# Shaping a nanobody against an Hpt domain

A helical protein surface mixes greasy side chains with charged and polar ones. How can a binder cover the greasy ones without stranding the others away from water? The target here is an Hpt domain-containing protein from an unclassified Sulfitobacter, possibly just one domain of it, and the binder is a nanobody. All structures and shifts in binding come from a computer model that judges predicted interfaces, not from measurement.

Target sequence: MIDWEQISVLKEAVGPSAFEEIIVVFFLEVEEAKSKLRDSRATKTIRDTLHFVKGSALSLGFIEFSEHCLRAEKELALGESMQPVIEDLFTIYEKSKLQFLTSCGSKSRAIAQTAPKFHHS

Starting nanobody: QVQLVETGGGLVQAGGSLRLSCAASGSTFTFDSMGWFRQAPGKEREFVATITSYGGRAYYADSVKGRFTISRDNGKNMVYLQMHSLKPEDTAIYYCAAGDDNGYIFNGEAEYWGQGTQVTVSS

Structure prediction before any mutation:
Amino acid sequence: MIDWEQISVLKEAVGPSAFEEIIVVFFLEVEEAKSKLRDSRATKTIRDTLHFVKGSALSLGFIEFSEHCLRAEKELALGESMQPVIEDLFTIYEKSKLQFLTSCGSKSRAIAQTAPKFHHS
Amino acid sequence: QVQLVETGGGLVQAGGSLRLSCAASGSTFTFDSMGWFRQAPGKEREFVATITSYGGRAYYADSVKGRFTISRDNGKNMVYLQMHSLKPEDTAIYYCAAGDDNGYIFNGEAEYWGQGTQVTVSS
């Protein structure tokens, strides 16, 4: 579930070009977070990554994904096995991303090109 | 008790440059995001730029992109705004903002705000 009113408010507040960049970078940040969540053995790293992605998702109106991040934080605190939790989280992310791209109706080339070729720097 | 203090505001001619600084005191943790907002007389406060601790990524409003650069000193809770090619439309009070739980602060929901520094750009 995506909060489309919040997305609309954000787009108006920052402008259309900045909005496209923010969404593209958010998707890239989640891809980086997925690598950390799959590879890390450190509870602090996993917790910090989940916390950051939760806040970022909430800020952008990705409310279902943010709720799953929160659930994953709670399960980490309880000592649960994280592999199935993290894979469920990635599934919800991909679903939310698809919902966004489909419903956006955007002709934005930057958003449509959120494949791995975008560079952070 | 967290306090954000902006410095570097002033009067500058159109086309000129200024650098704003913001120092956070009273906190022992790194904020998830720090950023800059501005408010011109008679207008609502608007987003200017933000930078995150996670990945160190910067984001800008369309109105300032290419002219302003945000940076931060990781670990010191300091943020800077380098402004070039200033226009009269950039005249405003500039506020530093910080958030510790939100990831981004684009929508003005930051937990901490400074008192502001005046930037005036004359034509």

Numbering runs sequentially along each chain rather than following an antibody scheme. Each mutant is made from, and compared with, the template, meaning the best design so far. The first template is the starting nanobody, which the model cannot place reliably on the target, so the contacts of its residues are unknown.

## The CDR3 aromatics and CDR1

What happens when the binder's CDR3 loop changes from Y to G at position 104? The mutant underperforms in silico, and its placement is also uncertain. Glycine removes a large ring and loosens the backbone, and either effect could be costly.

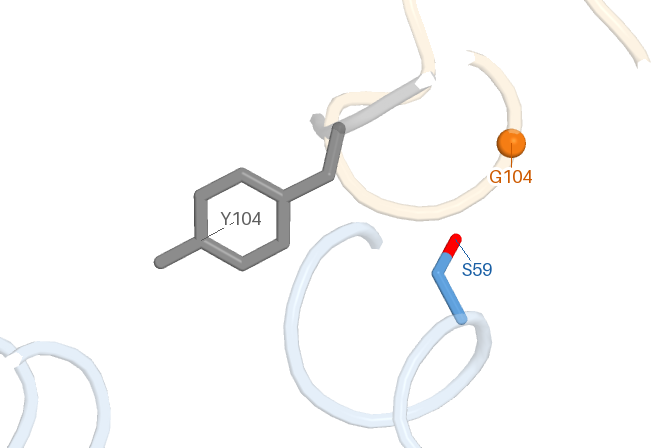
Y to G at position 104 near target S59, with the old binder laid onto the new pose; in close-ups the old side chain is gray, the new one orange and target residues blue. Throughout, dashed lines are the polar contacts of just the one model drawn; only those that persist from model to model count as bonds in the text.

Suppose the changes are Y to L at position 104 and F to N at position 106, both in CDR3? Predicted affinity decreases, and no dependable pose emerges. Two aromatic rings disappear together, so neither loss can be blamed alone.

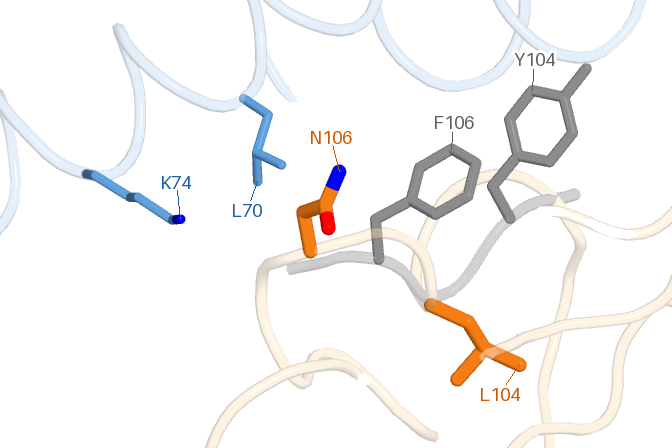
Y to L at position 104 and F to N at position 106, with target L70 and K74 and the old binder overlaid on the new pose.

How does Y to T at position 104 fare, keeping a hydroxyl on a much shorter side chain? Predicted binding is weaker. With the pose unresolved, we can only infer that a hydroxyl near the backbone is no substitute for tyrosine.

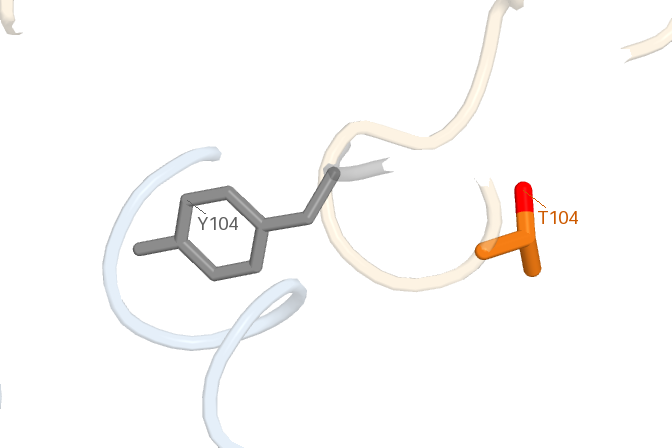
Y to T at position 104, with the old binder laid onto the new pose and no target residue close enough to draw.

What about D to H at position 32 in CDR1, together with F to W at position 106? This pair underperforms in silico. One change removes a negative charge and the other enlarges a ring, but there are no trustworthy contacts to tell their effects apart.

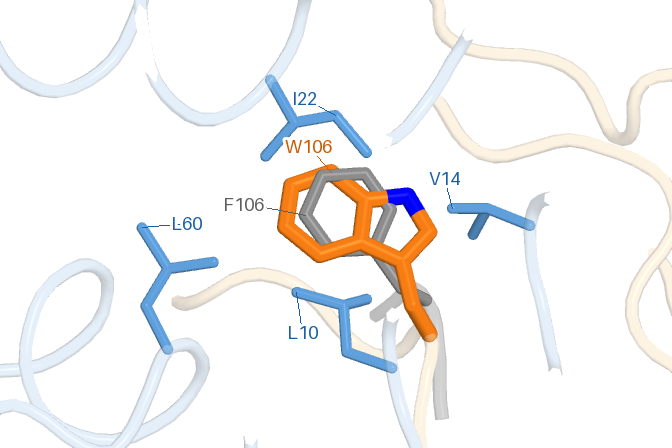
F to W at position 106, with target L10, V14, I22 and L60.

And D to S at position 32 on its own, trading the acid for a small neutral group? Predicted affinity is about the same, and the template stays. The binder still has no settled position, and in this background the charge seems dispensable.

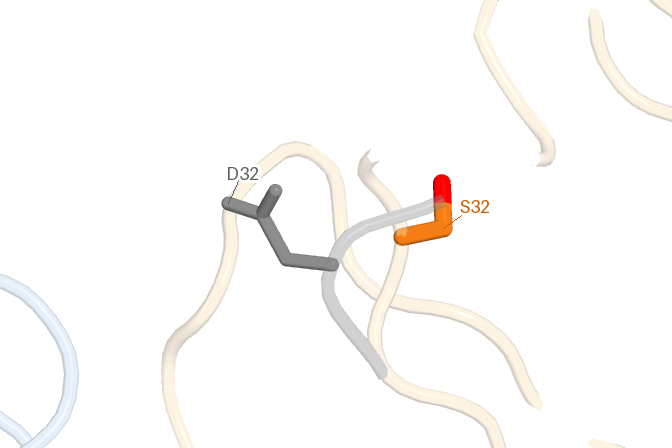
D to S at position 32, with the old binder overlaid on the new pose and no target residue within drawing range.

## CDR2 and the middle of CDR3

What follows from Y to G at position 59, in the binder's CDR2? Predicted binding weakens. The docking remains unclear, though stripping off a tyrosine plausibly removes useful surface or destabilizes the local fold.

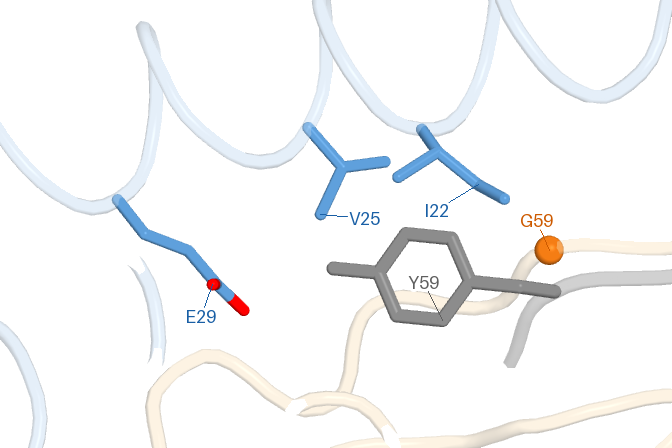
Y to G at position 59, with target I22, V25 and E29.

What does adding a ring to CDR2 do, through T to F at position 52? The mutant underperforms the template in silico. No reliable contacts explain this, but phenylalanine may be too bulky for the space threonine occupies.

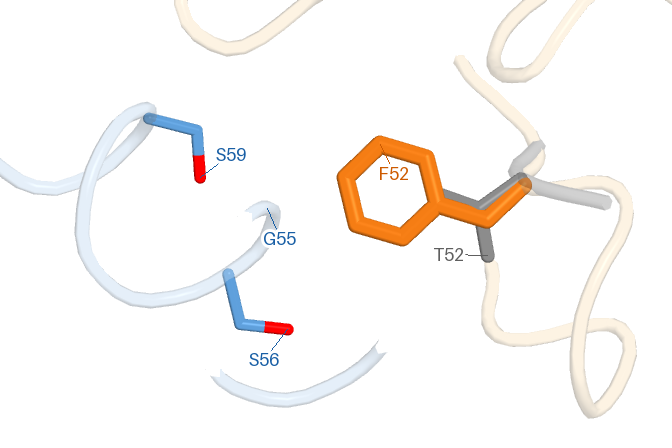
T to F at position 52, with target G55, S56 and S59 and the old binder laid onto the new pose.

How does the binder respond to Y to V at position 54 in CDR2, combined with G to N at position 103 in CDR3? Its predicted affinity decreases. The pose is still in doubt, and the cause could be the lost ring, the added side chain or both.

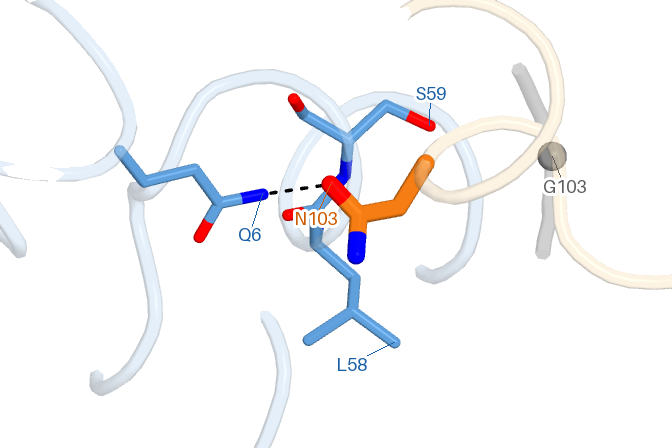
G to N at position 103, with target Q6, L58 and S59 and the old binder overlaid on the new pose.

Does D to H at position 101 make a difference in CDR3? Predicted binding is essentially unchanged, so the template is kept. Swapping this acid for a mostly neutral ring does not settle the binder on the target.

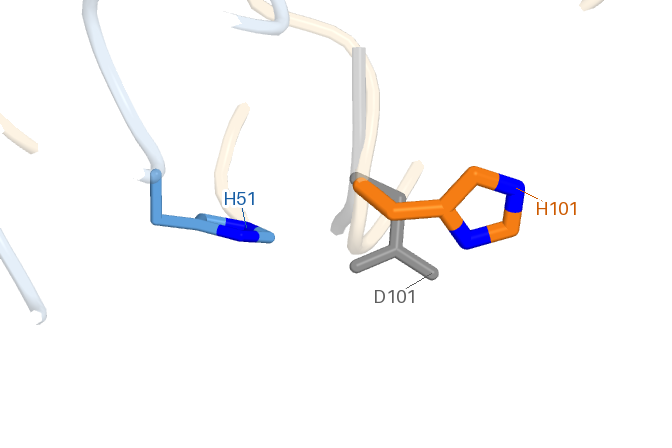
D to H at position 101, with target H51.

What if CDR2 takes an acid, with Y to D at position 59? Predicted affinity decreases, again without a credible pose. Glycine and aspartate both fall short here, which suggests that the tyrosine itself contributes something.

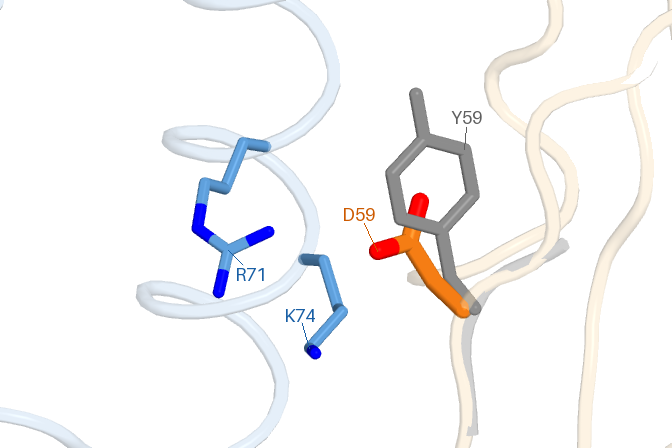
Y to D at position 59, with target R71 and K74 and the old binder laid onto the new pose.

And an acid in CDR3, with G to D at position 103? This mutant underperforms in silico. Its contacts are unknown, but the loop may need a backbone shape that glycine adopts more easily than other residues.

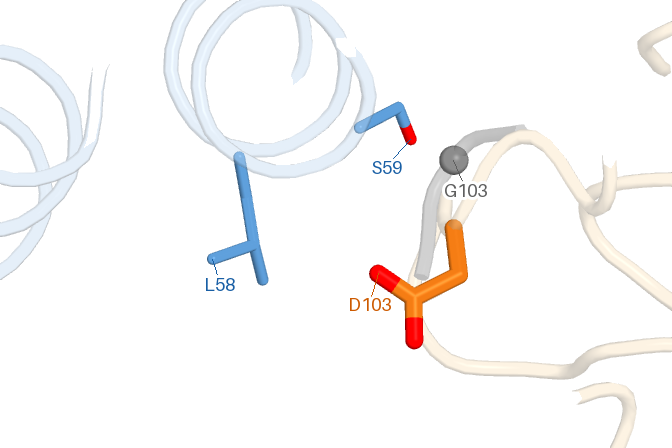
G to D at position 103, with target L58 and S59 and the old binder overlaid on the new pose.

One residue along, what comes of Y to D at position 104? Predicted binding is weaker, and placement stays uncertain. Glycine, threonine and aspartate each do less well here, pointing to the large aromatic side chain as the useful feature.

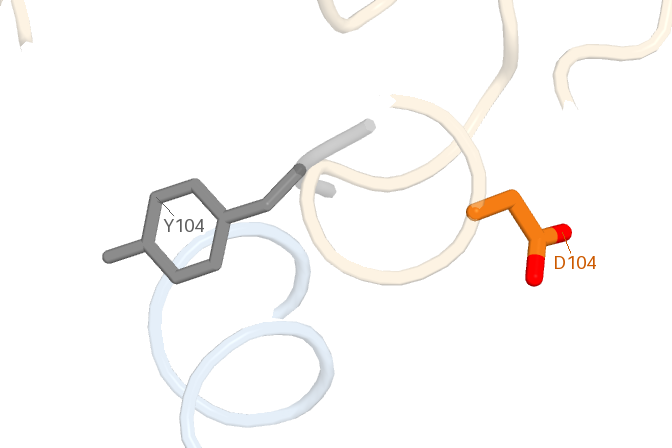
Y to D at position 104, with the old binder laid onto the new pose and no target residue near enough to show.

How does a hydrophobic change compare, G to L at position 103? Predicted affinity decreases, with no firm pose to inspect. Since charged and greasy replacements both lose ground, the likely issue is having a side chain here at all.

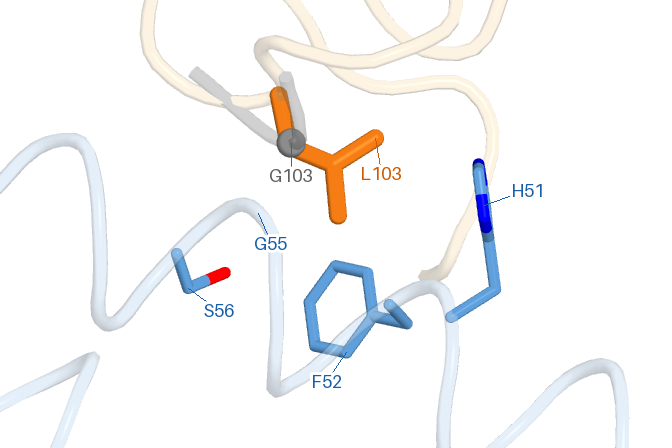
G to L at position 103, with target H51, F52, G55 and S56.

## CDR3 and its neighbors in CDR2

What happens with N to G at position 102, removing an amide whose contacts are unknown and putting two glycines in a row? The mutant outperforms in silico and becomes the template. The model now places the binder with some confidence, and G102 lightly brushes target H51, F52, G55 and S56. Target G55 has no side chain, so its helix can be approached closely. A glycine in the binder probably lets the loop bend and lie against this spot.

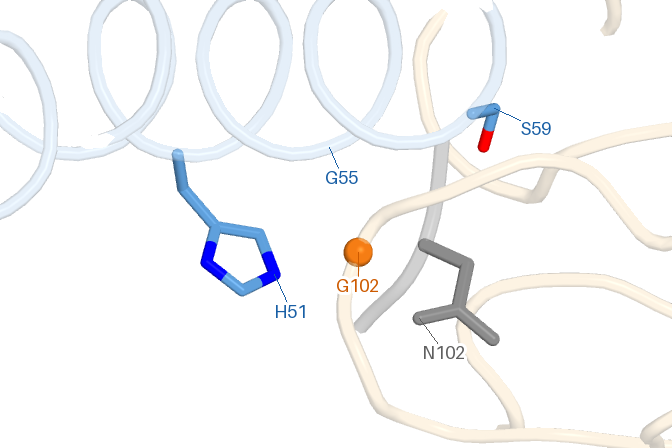
N to G at position 102, with target H51, G55 and S59.

On this template, binder D101 just grazes target G55, so what does D to S at position 101 do? Predicted binding is stronger, and the change is carried forward. S101 makes light contact with target H51, K54 and G55. Losing the charge may not be the whole explanation, because histidine made no difference, although that was on the earlier template. Serine's small size probably helps beside the helix.

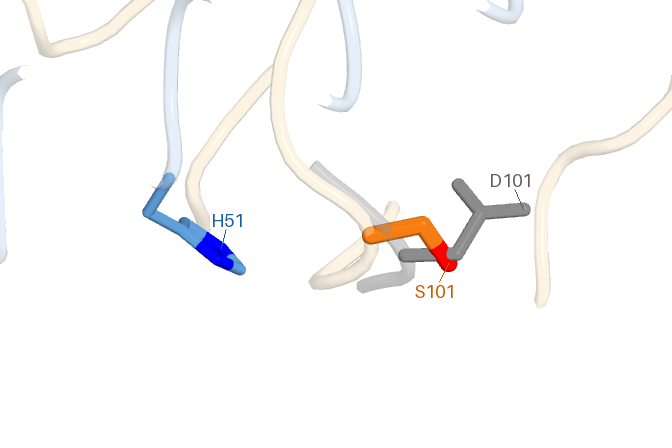
D to S at position 101, with target H51.

Binder T52 skims target F52, and binder E109 in CDR3 skims target S59. What results from T to S at position 52 together with E to F at position 109? Predicted affinity increases, and both changes enter the template. S52 keeps the faint contact with target F52, while F109 has no lasting contact with the target. These contacts do not explain the gain, and neither change can be credited separately.

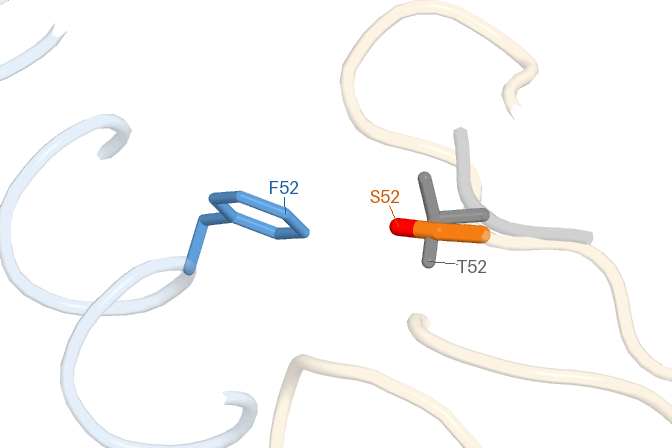
T to S at position 52, with target F52.

Binder G103 lies lightly against target F52, G55 and S56, while binder F106 nestles against target L10, I22 and S59. What do G to S at position 103 and F to I at position 106 do together? Predicted binding is far weaker, and the model can no longer place the binder reliably. Serine may crowd the helix or distort the loop, in line with the earlier changes at 103. Isoleucine may also fail to fill the space the ring occupied. The paired changes leave each one's share unknown.

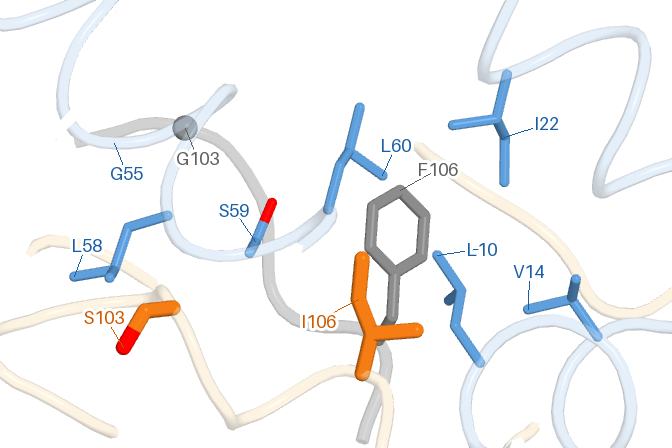
G to S at position 103 and F to I at position 106, with target L10, V14, I22, G55, L58, S59 and L60.

## The whole interface

The best design carries N to G at position 102, D to S at position 101, T to S at position 52 and E to F at position 109. It far outperforms the starting nanobody in silico, and its predicted interface is moderately confident.

Final nanobody: QVQLVETGGGLVQAGGSLRLSCAASGSTFTFDSMGWFRQAPGKEREFVATISSYGGRAYYADSVKGRFTISRDNGKNMVYLQMHSLKPEDTAIYYCAAGDSGGYIFNGFAEYWGQGTQVTVSS

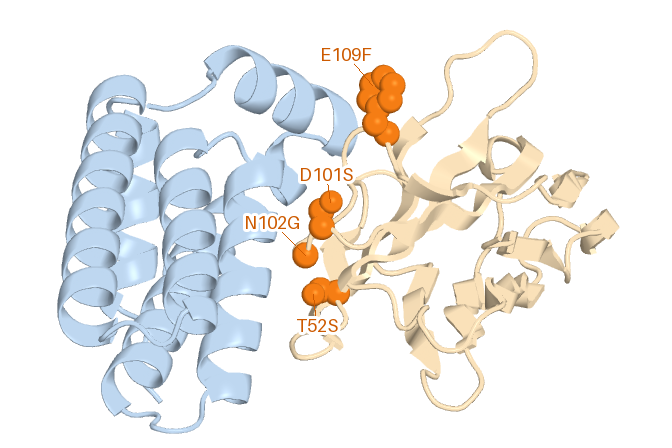
The final complex, with the target pale blue, the binder pale orange and the side chains that differ from the start as orange spheres.

So what does this target want? The predictions favor aromatic rings over its hydrophobic helical surfaces. Binder F106 rests on target L10, I22 and S59, and binder Y59 on target E21, I22 and V25. Binder Y104 lies against target F52 and hydrogen-bonds to E29, while binder Y54 covers target T49 and F52 and hydrogen-bonds to K36 and T49. Single changes support keeping the tyrosines at 59 and 104, whereas positions 54 and 106 were only changed in pairs.

Polar partners complete the modelled interface. Binder R57 leans on target V25 and forms a salt bridge with E29. Binder D32 and the backbone of D100 hydrogen-bond to target H51, although serine at 32 was tolerated in the starting design. The framework contributes through positions never varied here: F47 meets target V14, K65 pairs with target E21, and D62 hydrogen-bonds to the target backbone at V14, S17 and A18.

Where CDR3 passes target H51 to S56, the predictions favor very small residues: serine at 101 and glycines at 102 and 103. They weigh against any tested side chain at 103, a bulky ring at 52, and small or acidic replacements for the tyrosines at 59 and 104.